The target was a CARD domain-containing protein from Percomorphaceae.

Target sequence: MGNSASAEKLRLARTNFVDKVSDPVLNKLLDELQHVTVLTDAEGEATRAKPRGEKARDLIDMVRKKGAEASSKMIAVFYANDPYLCKELGLNNTDST

Starting antibody Fv, numbered sequentially along each chain: VH: QVQLQESGPGLVKPSETLSLTCTVSGFSIDQQDWHWVRQAPGKGLEWLGVIVNSLYPKYNTPFTSRLTISVDTSKNQFSLKLSSVTAADTAVYYCARIKFGGSAHWGQGTLVTVSS VL: EIVLTQSPDFQSVTPKEKVTITCRASQSVLNELHWYQQKPDQSPKLLIKHATTLESGIPSRFSGSGSGTDFTLTINSLEAEDAATYYCQQWFQGPVTFGQGTKLEIK

Predicted complex (target, then binder):
């Protein structure tokens, strides 16, 4: 239940993530995902070199394909940096009452 | 209802590590966002950091080298460790649940004094 | 990071008067600006969430307005127990930031 849900959340959010995430937030995600070893340095550098839309697409697809643990970490890193967009995309629904 | 309570030593010597625990009751800490905030005497609120989704810690920039926030889900607790303290770290320390979308739960606060 | 600047830092007020406190964000936070009251030796208490929504149990003399970068907390008829320090706070975008605080005292 828990692990596969994170990768599925990223899959469902993919189009809106690519459309809406800003380049400054993407760069923070790349830095922090490298720090927590979800991305290798090579993966981070290759992705960072791309234009915003392609950068966003490659990041979310690469992390989702790395599995549930990587996906959960990306969602947490994203929320820490841009909680408004993260909630808008349905990625971290800790706000339920 | 959610209740948060800080615990730990009220006196810490300079250069040592300040260690606090927040015990959460009435709510599971798993998959939630847990914050530490402090307030030096007579000063404003200073955000220290968060552990997001009980998984990813993010620290305020001045504290990145000294601060560790962690979770123990089996005890329903989260913790703060601040290394290499000085008198400037004397403050009331609060644990809090600050959430996007509208409510915050705060502990009562615990004064930590850094003194020889 | 989003800096929140409150005004005034301090205000001496008379009961029954209308009091306004402002908070300016260094960039838009939409409506994701929250107000807290802190009395001496107490934890902060949430008053208003999302710029305008009064938290349950808070007296109706408190109100909030604004969006984007300019926000106002209003106390329409000040009572003695409203003597406190007031903070604005955002987590529209990390890191979490607070305003520097506005202290209200009774004349």
């Amino acid at each position: 239940m828990g692990n596969s849900a994170s990768a599925e959340k990223l899959r469902l959010a993919r189009t809106n993530f690519v459309d809406k995430v800003s380049d400054p937030v993407l760069n923070k995600l790349l830095d922090e995902l490298q720090h927590v070893t979800v991305l290798t340095d090579a993966e981070g550098e290759a992705t960072r070199a791309k234009p915003r839309g392609e950068k966003a697409r490659d990041l979310i697809d690469m992390v989702r394909k790395k599995g549930a643990e990587a996906s959960s970490k990306m969602i947490a890193v994203f929320y820490a940096n841009d909680p408004y967009l993260c909630k808008e995309l349905g990625l971290n629904n800790t706000d339920s009452t | 209802q959610v209740q948060l309570q800080e615990s730990g030593p009220g006196l810490v010597k300079p250069s040592e590590t300040l260690s606090l625990t927040c015990t959460v009751s009435g709510f599971s800490i798993d998959q939630q966002d847990w914050h530490w905030v402090r307030q030096a005497p007579g000063k404003g609120l200073e955000w220290l950091g968060v552990i997001v989704n009980s998984l990813y810690p993010k620290y305020n920039t001045p504290f990145t080298s000294r601060l560790t926030i962690s979770v123990d889900t089996s005890k329903n607790q989260f913790s703060l460790k601040l290394s290499s303290v000085t008198a400037a770290d004397t403050a009331v320390y609060y644990c809090a649940r600050i959430k996007f979308g509208g409510s915050a739960h705060w502990g009562q606060g615990t004064l930590v004094t850094v003194s020889s | 990071e989003i800096v929140l600047t409150q005004s005034p830092d301090f205000q001496s007020v008379t009961p029954k008067e209308k009091v306004t406190i402002t908070c300016r964000a260094s960039q838009s936070v939409l409506n994701e600006l929250h107000w807290y009251q802190q009395k001496p030796d107490q934890s902060p208490k949430l008053l208003i969430k999302h710029a305008t929504t009064l938290e349950s149990g808070i007296p109706s003399r408190f109100s909030g307005s604004g969006s984007g970068t300019d926000f106002t907390l209003t106390i329409n008829s000040l009572e003695a127990e409203d003597a406190a320090t007031y903070y604005c706070q955002q987590w529209f975008q990390g890191p979490v930031t607070f305003g520097q605080g506005t202290k209200l005292e009774i004349k």

All the structures and outcomes here were computed rather than measured, so they are plausible but untested predictions.

The first variant made the heavy-chain swaps Q31E and V52I, and was predicted to bind far more weakly than the starting design. Val52 had rested against the target's Ala76, Tyr79 and Ala80, while Gln31 had no steady partner. Afterwards, the antibody could not be placed reliably. The larger isoleucine may have crowded that helical surface, but the new charge could also have mattered.

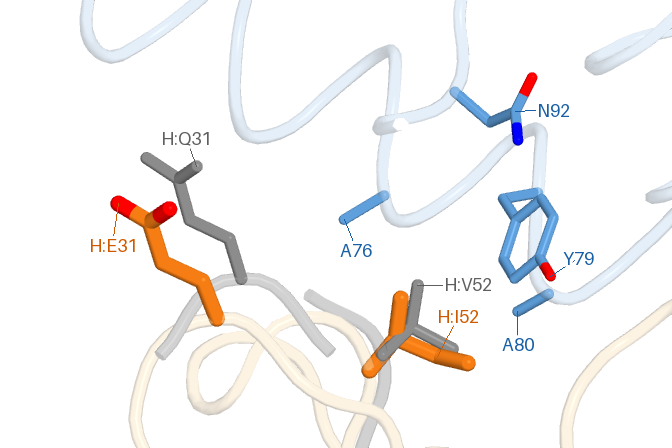
Heavy-chain V52I and Q31E with target Ala76, Tyr79, Ala80 and Asn92, showing old side chains in gray, new ones in orange and target residues in blue. Each close-up shows one of several predicted models, with close polar atoms joined by dashes; the discussion ignores those that don't recur across predictions.

Heavy-chain K58R with light-chain L30I and G94V underperformed badly in silico, yielding no dependable complex. Lys58 had formed a salt bridge with target Glu32 and a hydrogen bond to Asn81. Light-chain Leu30 had touched target Tyr84, and Gly94 had bonded backbone to backbone with target Asn81, an approach that a branched valine might obstruct.

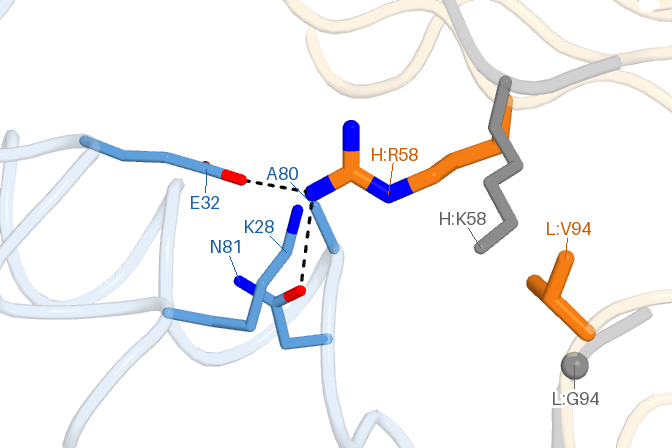
Heavy-chain K58R and light-chain G94V with target Lys28, Glu32, Ala80 and Asn81, the old binder overlaid on the new pose.

Pairing heavy-chain V52I with G102I was predicted to weaken binding sharply. Gly102 had made no lasting contact, and Val52's packing gave way to an uncertain pose. Both swaps added bulk, and their effects could not be separated.

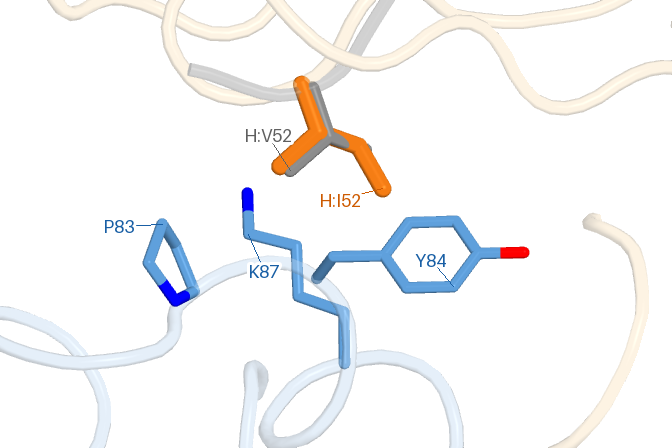
Heavy-chain V52I with target Pro83, Tyr84 and Lys87, the old binder overlaid on the new pose.

With heavy-chain F100R and G101Q, predicted binding was much weaker, and no clear arrangement emerged. Gly101 had lacked a regular partner, but Phe100 had lain against target Tyr84 and Lys87. Trading that ring for a positive charge beside a lysine was plausibly unfavorable.

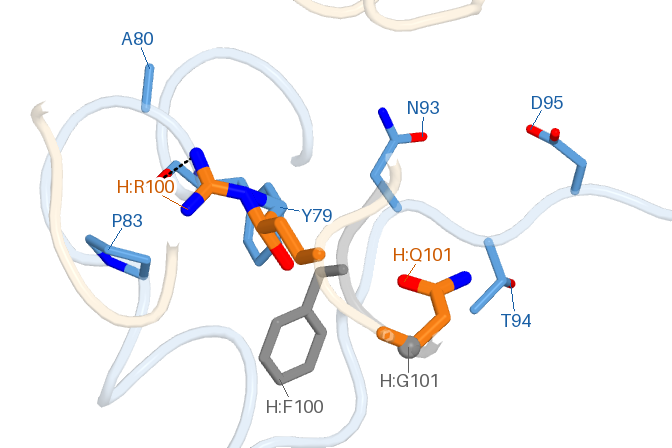
Heavy-chain F100R and G101Q with target Tyr79, Pro83 and Asp95, the old binder overlaid on the new pose.

Heavy-chain D30S plus light-chain W91P greatly underperformed in silico, leaving the binding mode unresolved. Asp30 had no stable contact, whereas Trp91 had covered target Tyr79 and Pro83. Proline offers far less surface and constrains the backbone, which may explain the loss.

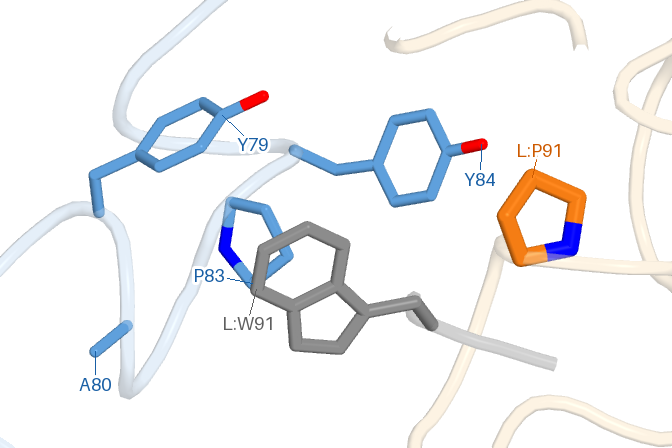
Light-chain W91P with target Tyr79, Ala80, Pro83 and Tyr84.

Next came heavy-chain V52F and Y56F, which were predicted to weaken binding severely. Tyr56 had hydrogen-bonded to target Glu32 while nestling against Val36, Ala76, Val77 and Ala80. The swaps removed its hydroxyl and put a large ring where Val52 had met the same helix. Either could account for the lack of a trustworthy pose.

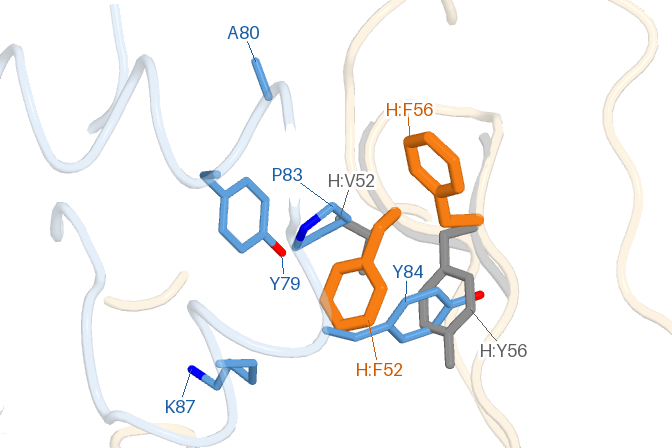
Heavy-chain Y56F and V52F with target Tyr79, Ala80 and Tyr84, the old binder overlaid on the new pose.

Heavy-chain Q32N with light-chain L30K outperformed the starting design in silico. The shorter Asn32 gave up a faint contact with target Thr94, and Lys30, which has a long hydrocarbon stem, leaned on target Tyr84 as leucine had. Heavy-chain Val52 lost touch with target Ala80. These contacts did not explain the gain, but the variant became the working design.

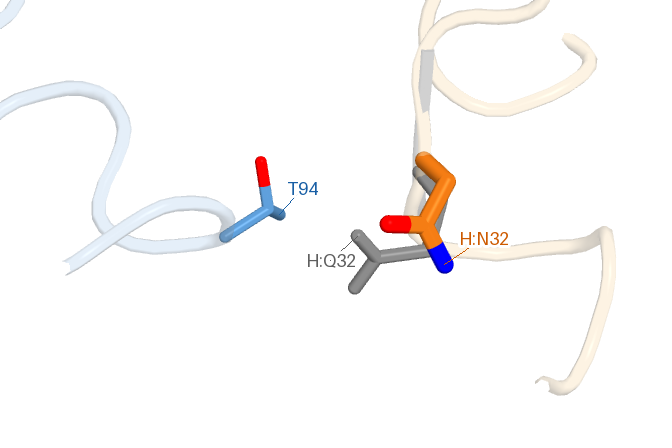
Heavy-chain Q32N with target Thr94.

Adding heavy-chain R97Y and light-chain G94N was predicted to weaken binding greatly. Tyr97 made a new contact with target Asp95, but Asn94 bonded to the backbone of target Ala80, replacing glycine's bond to Asn81. The antibody shifted, and heavy-chain Tyr56 gained a bond to target Asn81 while losing its Glu32 bond and Val36 packing. The new contacts apparently could not compensate.

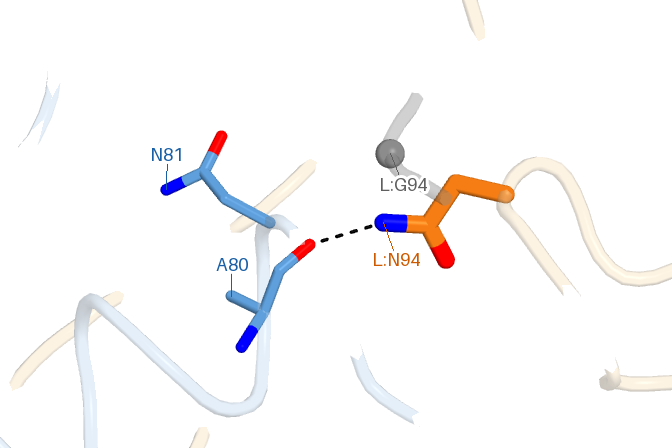
Light-chain G94N with target Ala80 and Asn81.

A variant carrying heavy-chain D33N, N53S and Y56I underperformed the working design by a wide margin in silico. Asn33 still met target Tyr79, and Ser53 grazed target Ala76 and Thr94 instead of Asn92. Ile56 kept much of tyrosine's hydrophobic packing but lost target Ala80 and Glu32, hydrogen bond included. That suggested a nonpolar side chain alone was insufficient there.

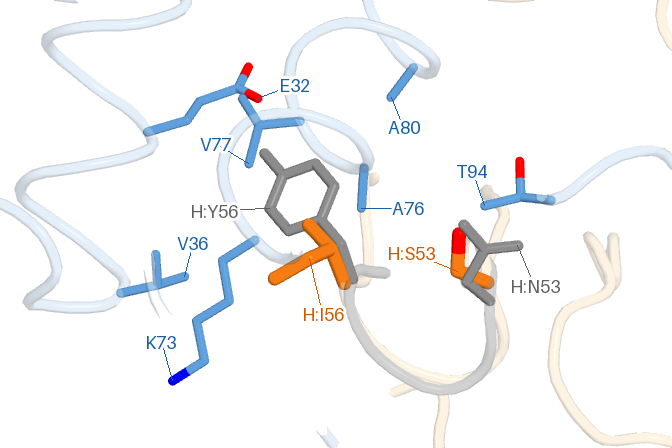
Heavy-chain Y56I and N53S with target Glu32, Val36, Ala76, Val77 and Thr94.

Much weaker binding was predicted for heavy-chain Y56P with light-chain K30Y. The model found no settled pose to replace the one in which Tyr56 had reached target Glu32 and Lys30 had met target Tyr84. Proline removed both ring and hydroxyl at position 56, a likely contributor.

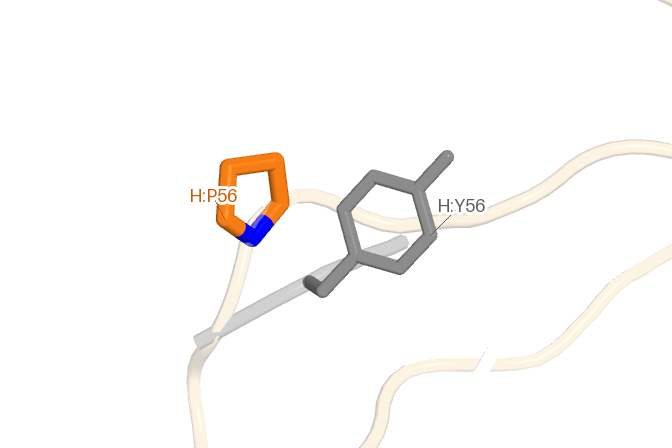
Heavy-chain Y56P, the old binder overlaid on the new pose, with no target residue near enough to draw.

Heavy-chain K99T and G101D left predicted binding about the same, and were not kept. Thr99 dropped lysine's glancing contacts with target Tyr79 and Asp95, while Asp101 just reached target Lys87. Marginal contacts were thus exchanged, and a little extra packing by heavy-chain Val52 and Leu55 brought no evident benefit.

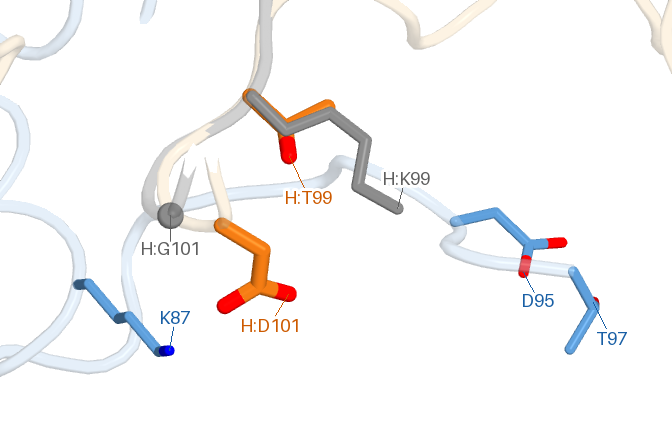
Heavy-chain K99T and G101D with target Lys87, Asp95 and Thr97.

With heavy-chain D33A and G101S and light-chain F92Y, the antibody was predicted to bind more tightly. Ser101 gained a backbone hydrogen bond to target Asp95, and heavy-chain Asn32 now bonded to the backbone of target Thr94. Tyr92 preserved phenylalanine's packing and backbone bond with target Tyr84. Ala33 only skimmed target Tyr79, where aspartate had packed, and heavy-chain Lys58 lost its salt bridge. A better hold on the target's tail may have outweighed those losses, though no single swap could be credited. All three entered the working design.

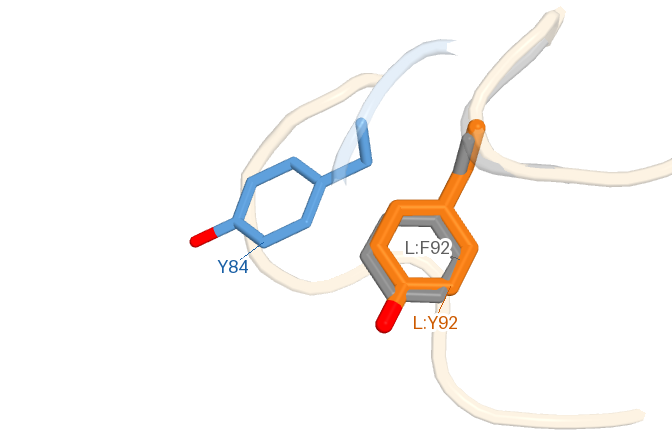
Light-chain F92Y with target Tyr84.

Heavy-chain Y56E and S101R, together with light-chain Y92W, underperformed heavily in silico. The old residues had bonded to target Glu32, Asp95 and Tyr84, respectively, and the new ones could not be located with confidence. Glutamate at position 56 would sacrifice aromatic packing and might repel target Glu32.

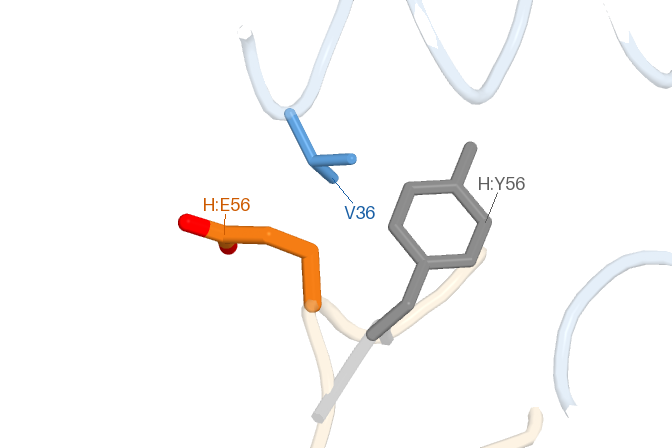
Heavy-chain Y56E with target Val36, the old binder overlaid on the new pose.

The heavy-chain pair V52I and K99Q was predicted to weaken binding. Ile52 kept valine's partners, so isoleucine could fit, and crowding alone seemed a poor explanation for the earlier V52I variants. Gln99 bonded to the backbone of target Thr94, whereas lysine had held Asp95. Heavy-chain Asn53 lost its bond to target Thr94 and Asn32 its packing there, suggesting a loosened tail.

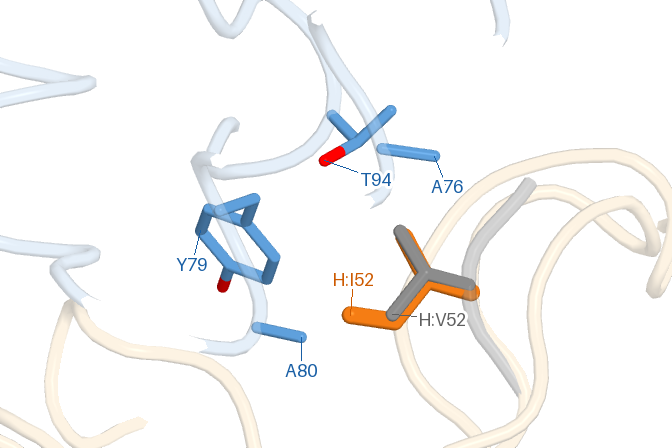
Heavy-chain V52I with target Ala76, Tyr79, Ala80 and Thr94.

On the light chain, K30T and W91Y underperformed in silico. The shorter Thr30 scarcely reached target Tyr84, and Tyr91 retained only target Pro83, where tryptophan had also spanned Tyr79 and Ala80. Heavy-chain Asn32 and Asn53 lost their bonds to target Thr94 as well. The smaller side chains seemed to cover this surface too thinly.

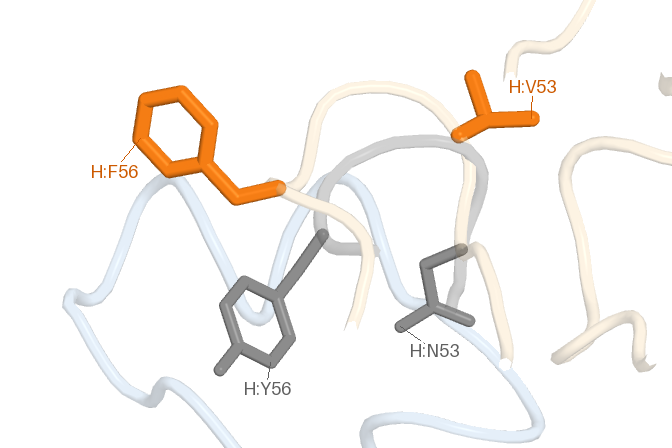
Correction of order aside, the comparison remained with the same working design.



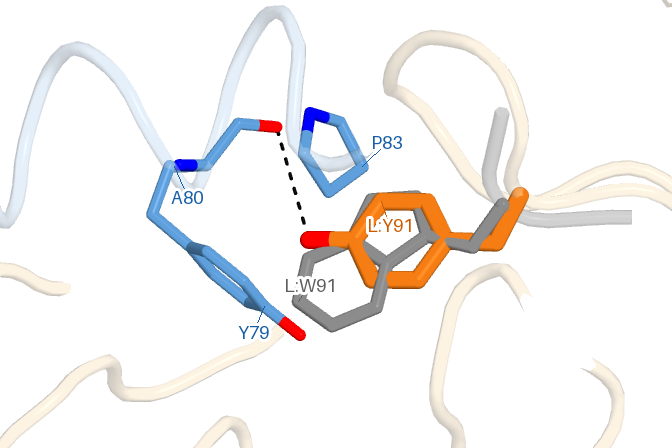
Light-chain W91Y with target Tyr79, Ala80 and Pro83.

I skipped a variant just before that light-chain pair: heavy-chain N53V with Y56F was predicted to bind far more weakly than the same working design, with no reliable pose. The swaps removed the polar groups through which Asn53 had bonded to target Thr94 and Tyr56 to target Glu32, and either loss may have mattered.

Weaker binding was predicted for heavy-chain F27N and S101T with light-chain Y92H. His92 preserved the contacts with target Tyr84, but Asn27 lost a slight touch on target Thr97, and Thr101 brushed target Lys87 instead of bonding to Asp95. Heavy-chain Asn32 and Asn53 also lost their bonds to target Thr94, again implicating the tail.

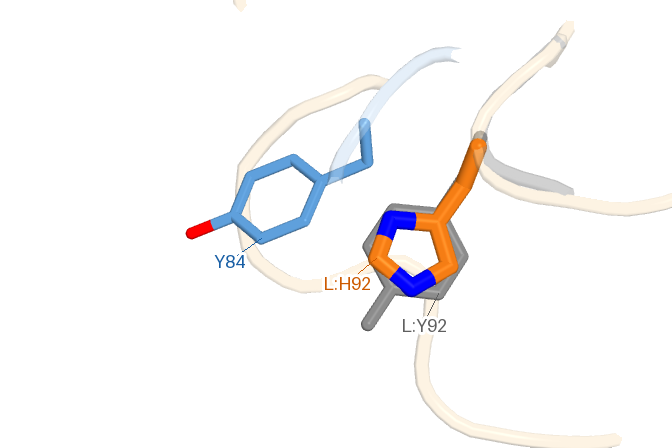
Light-chain Y92H with target Tyr84.

Heavy-chain P57A and K99T outperformed the working design in silico, and both were kept. Position 57 had no steady contact before or after, and Thr99 stayed against target Asp95 without lysine's bond to its backbone. The contacts left the gain unexplained, and K99T had earlier appeared in a neutral variant, so neither swap could claim it alone.

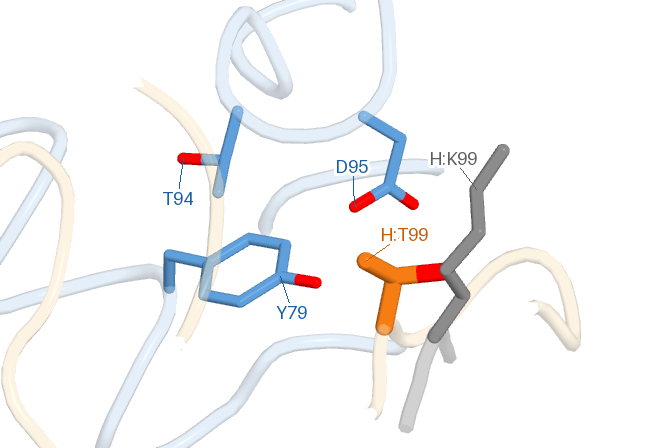
Heavy-chain K99T with target Tyr79, Thr94 and Asp95.

That variant was the best overall, predicted to bind far more tightly than the start, with a confidently modelled interface. It carried heavy-chain Q32N, D33A, P57A, K99T and G101S, and light-chain L30K and F92Y.

Final design: VH: QVQLQESGPGLVKPSETLSLTCTVSGFSIDQNAWHWVRQAPGKGLEWLGVIVNSLYAKYNTPFTSRLTISVDTSKNQFSLKLSSVTAADTAVYYCARITFSGSAHWGQGTLVTVSS VL: EIVLTQSPDFQSVTPKEKVTITCRASQSVKNELHWYQQKPDQSPKLLIKHATTLESGIPSRFSGSGSGTDFTLTINSLEAEDAATYYCQQWYQGPVTFGQGTKLEIK

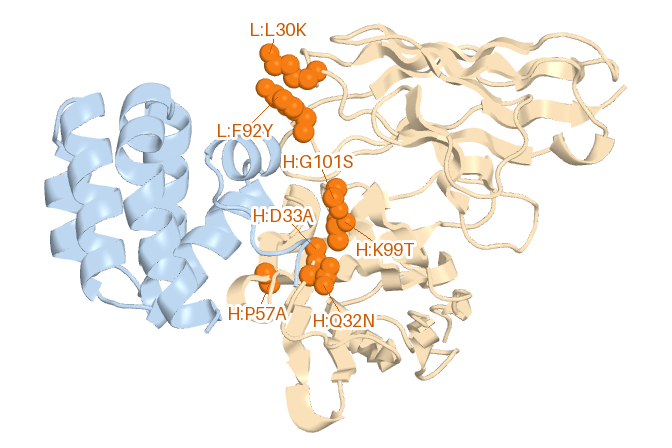
The whole final complex, with the target pale blue, the binder pale orange and side chains that differ from the start as orange spheres.

Against this target's helices, the predictions favored aromatic side chains. Heavy-chain Tyr56 covered the patch around target Val36 and Ala76 while bonding to Glu32 and Asn81, supported by heavy-chain Val52, Leu55 and Lys58. Heavy-chain Phe100 and light-chain Trp91 and Tyr92 shared the surface formed by target Tyr79, Pro83 and Tyr84. On the light chain, a long side chain at 30 and glycine at 94 completed the fit.

Along the target's tail, they favored compact polar residues: heavy-chain Asn32 and Asn53 at target Thr94, and heavy-chain Thr99 and Ser101 at target Asp95. They argued against losing those hydrogen bonds to the tail, enlarging heavy-chain Val52 or light-chain Gly94, and replacing heavy-chain Tyr56, heavy-chain Phe100 or light-chain Trp91. Because swaps always came in groups, each preference remained an inference.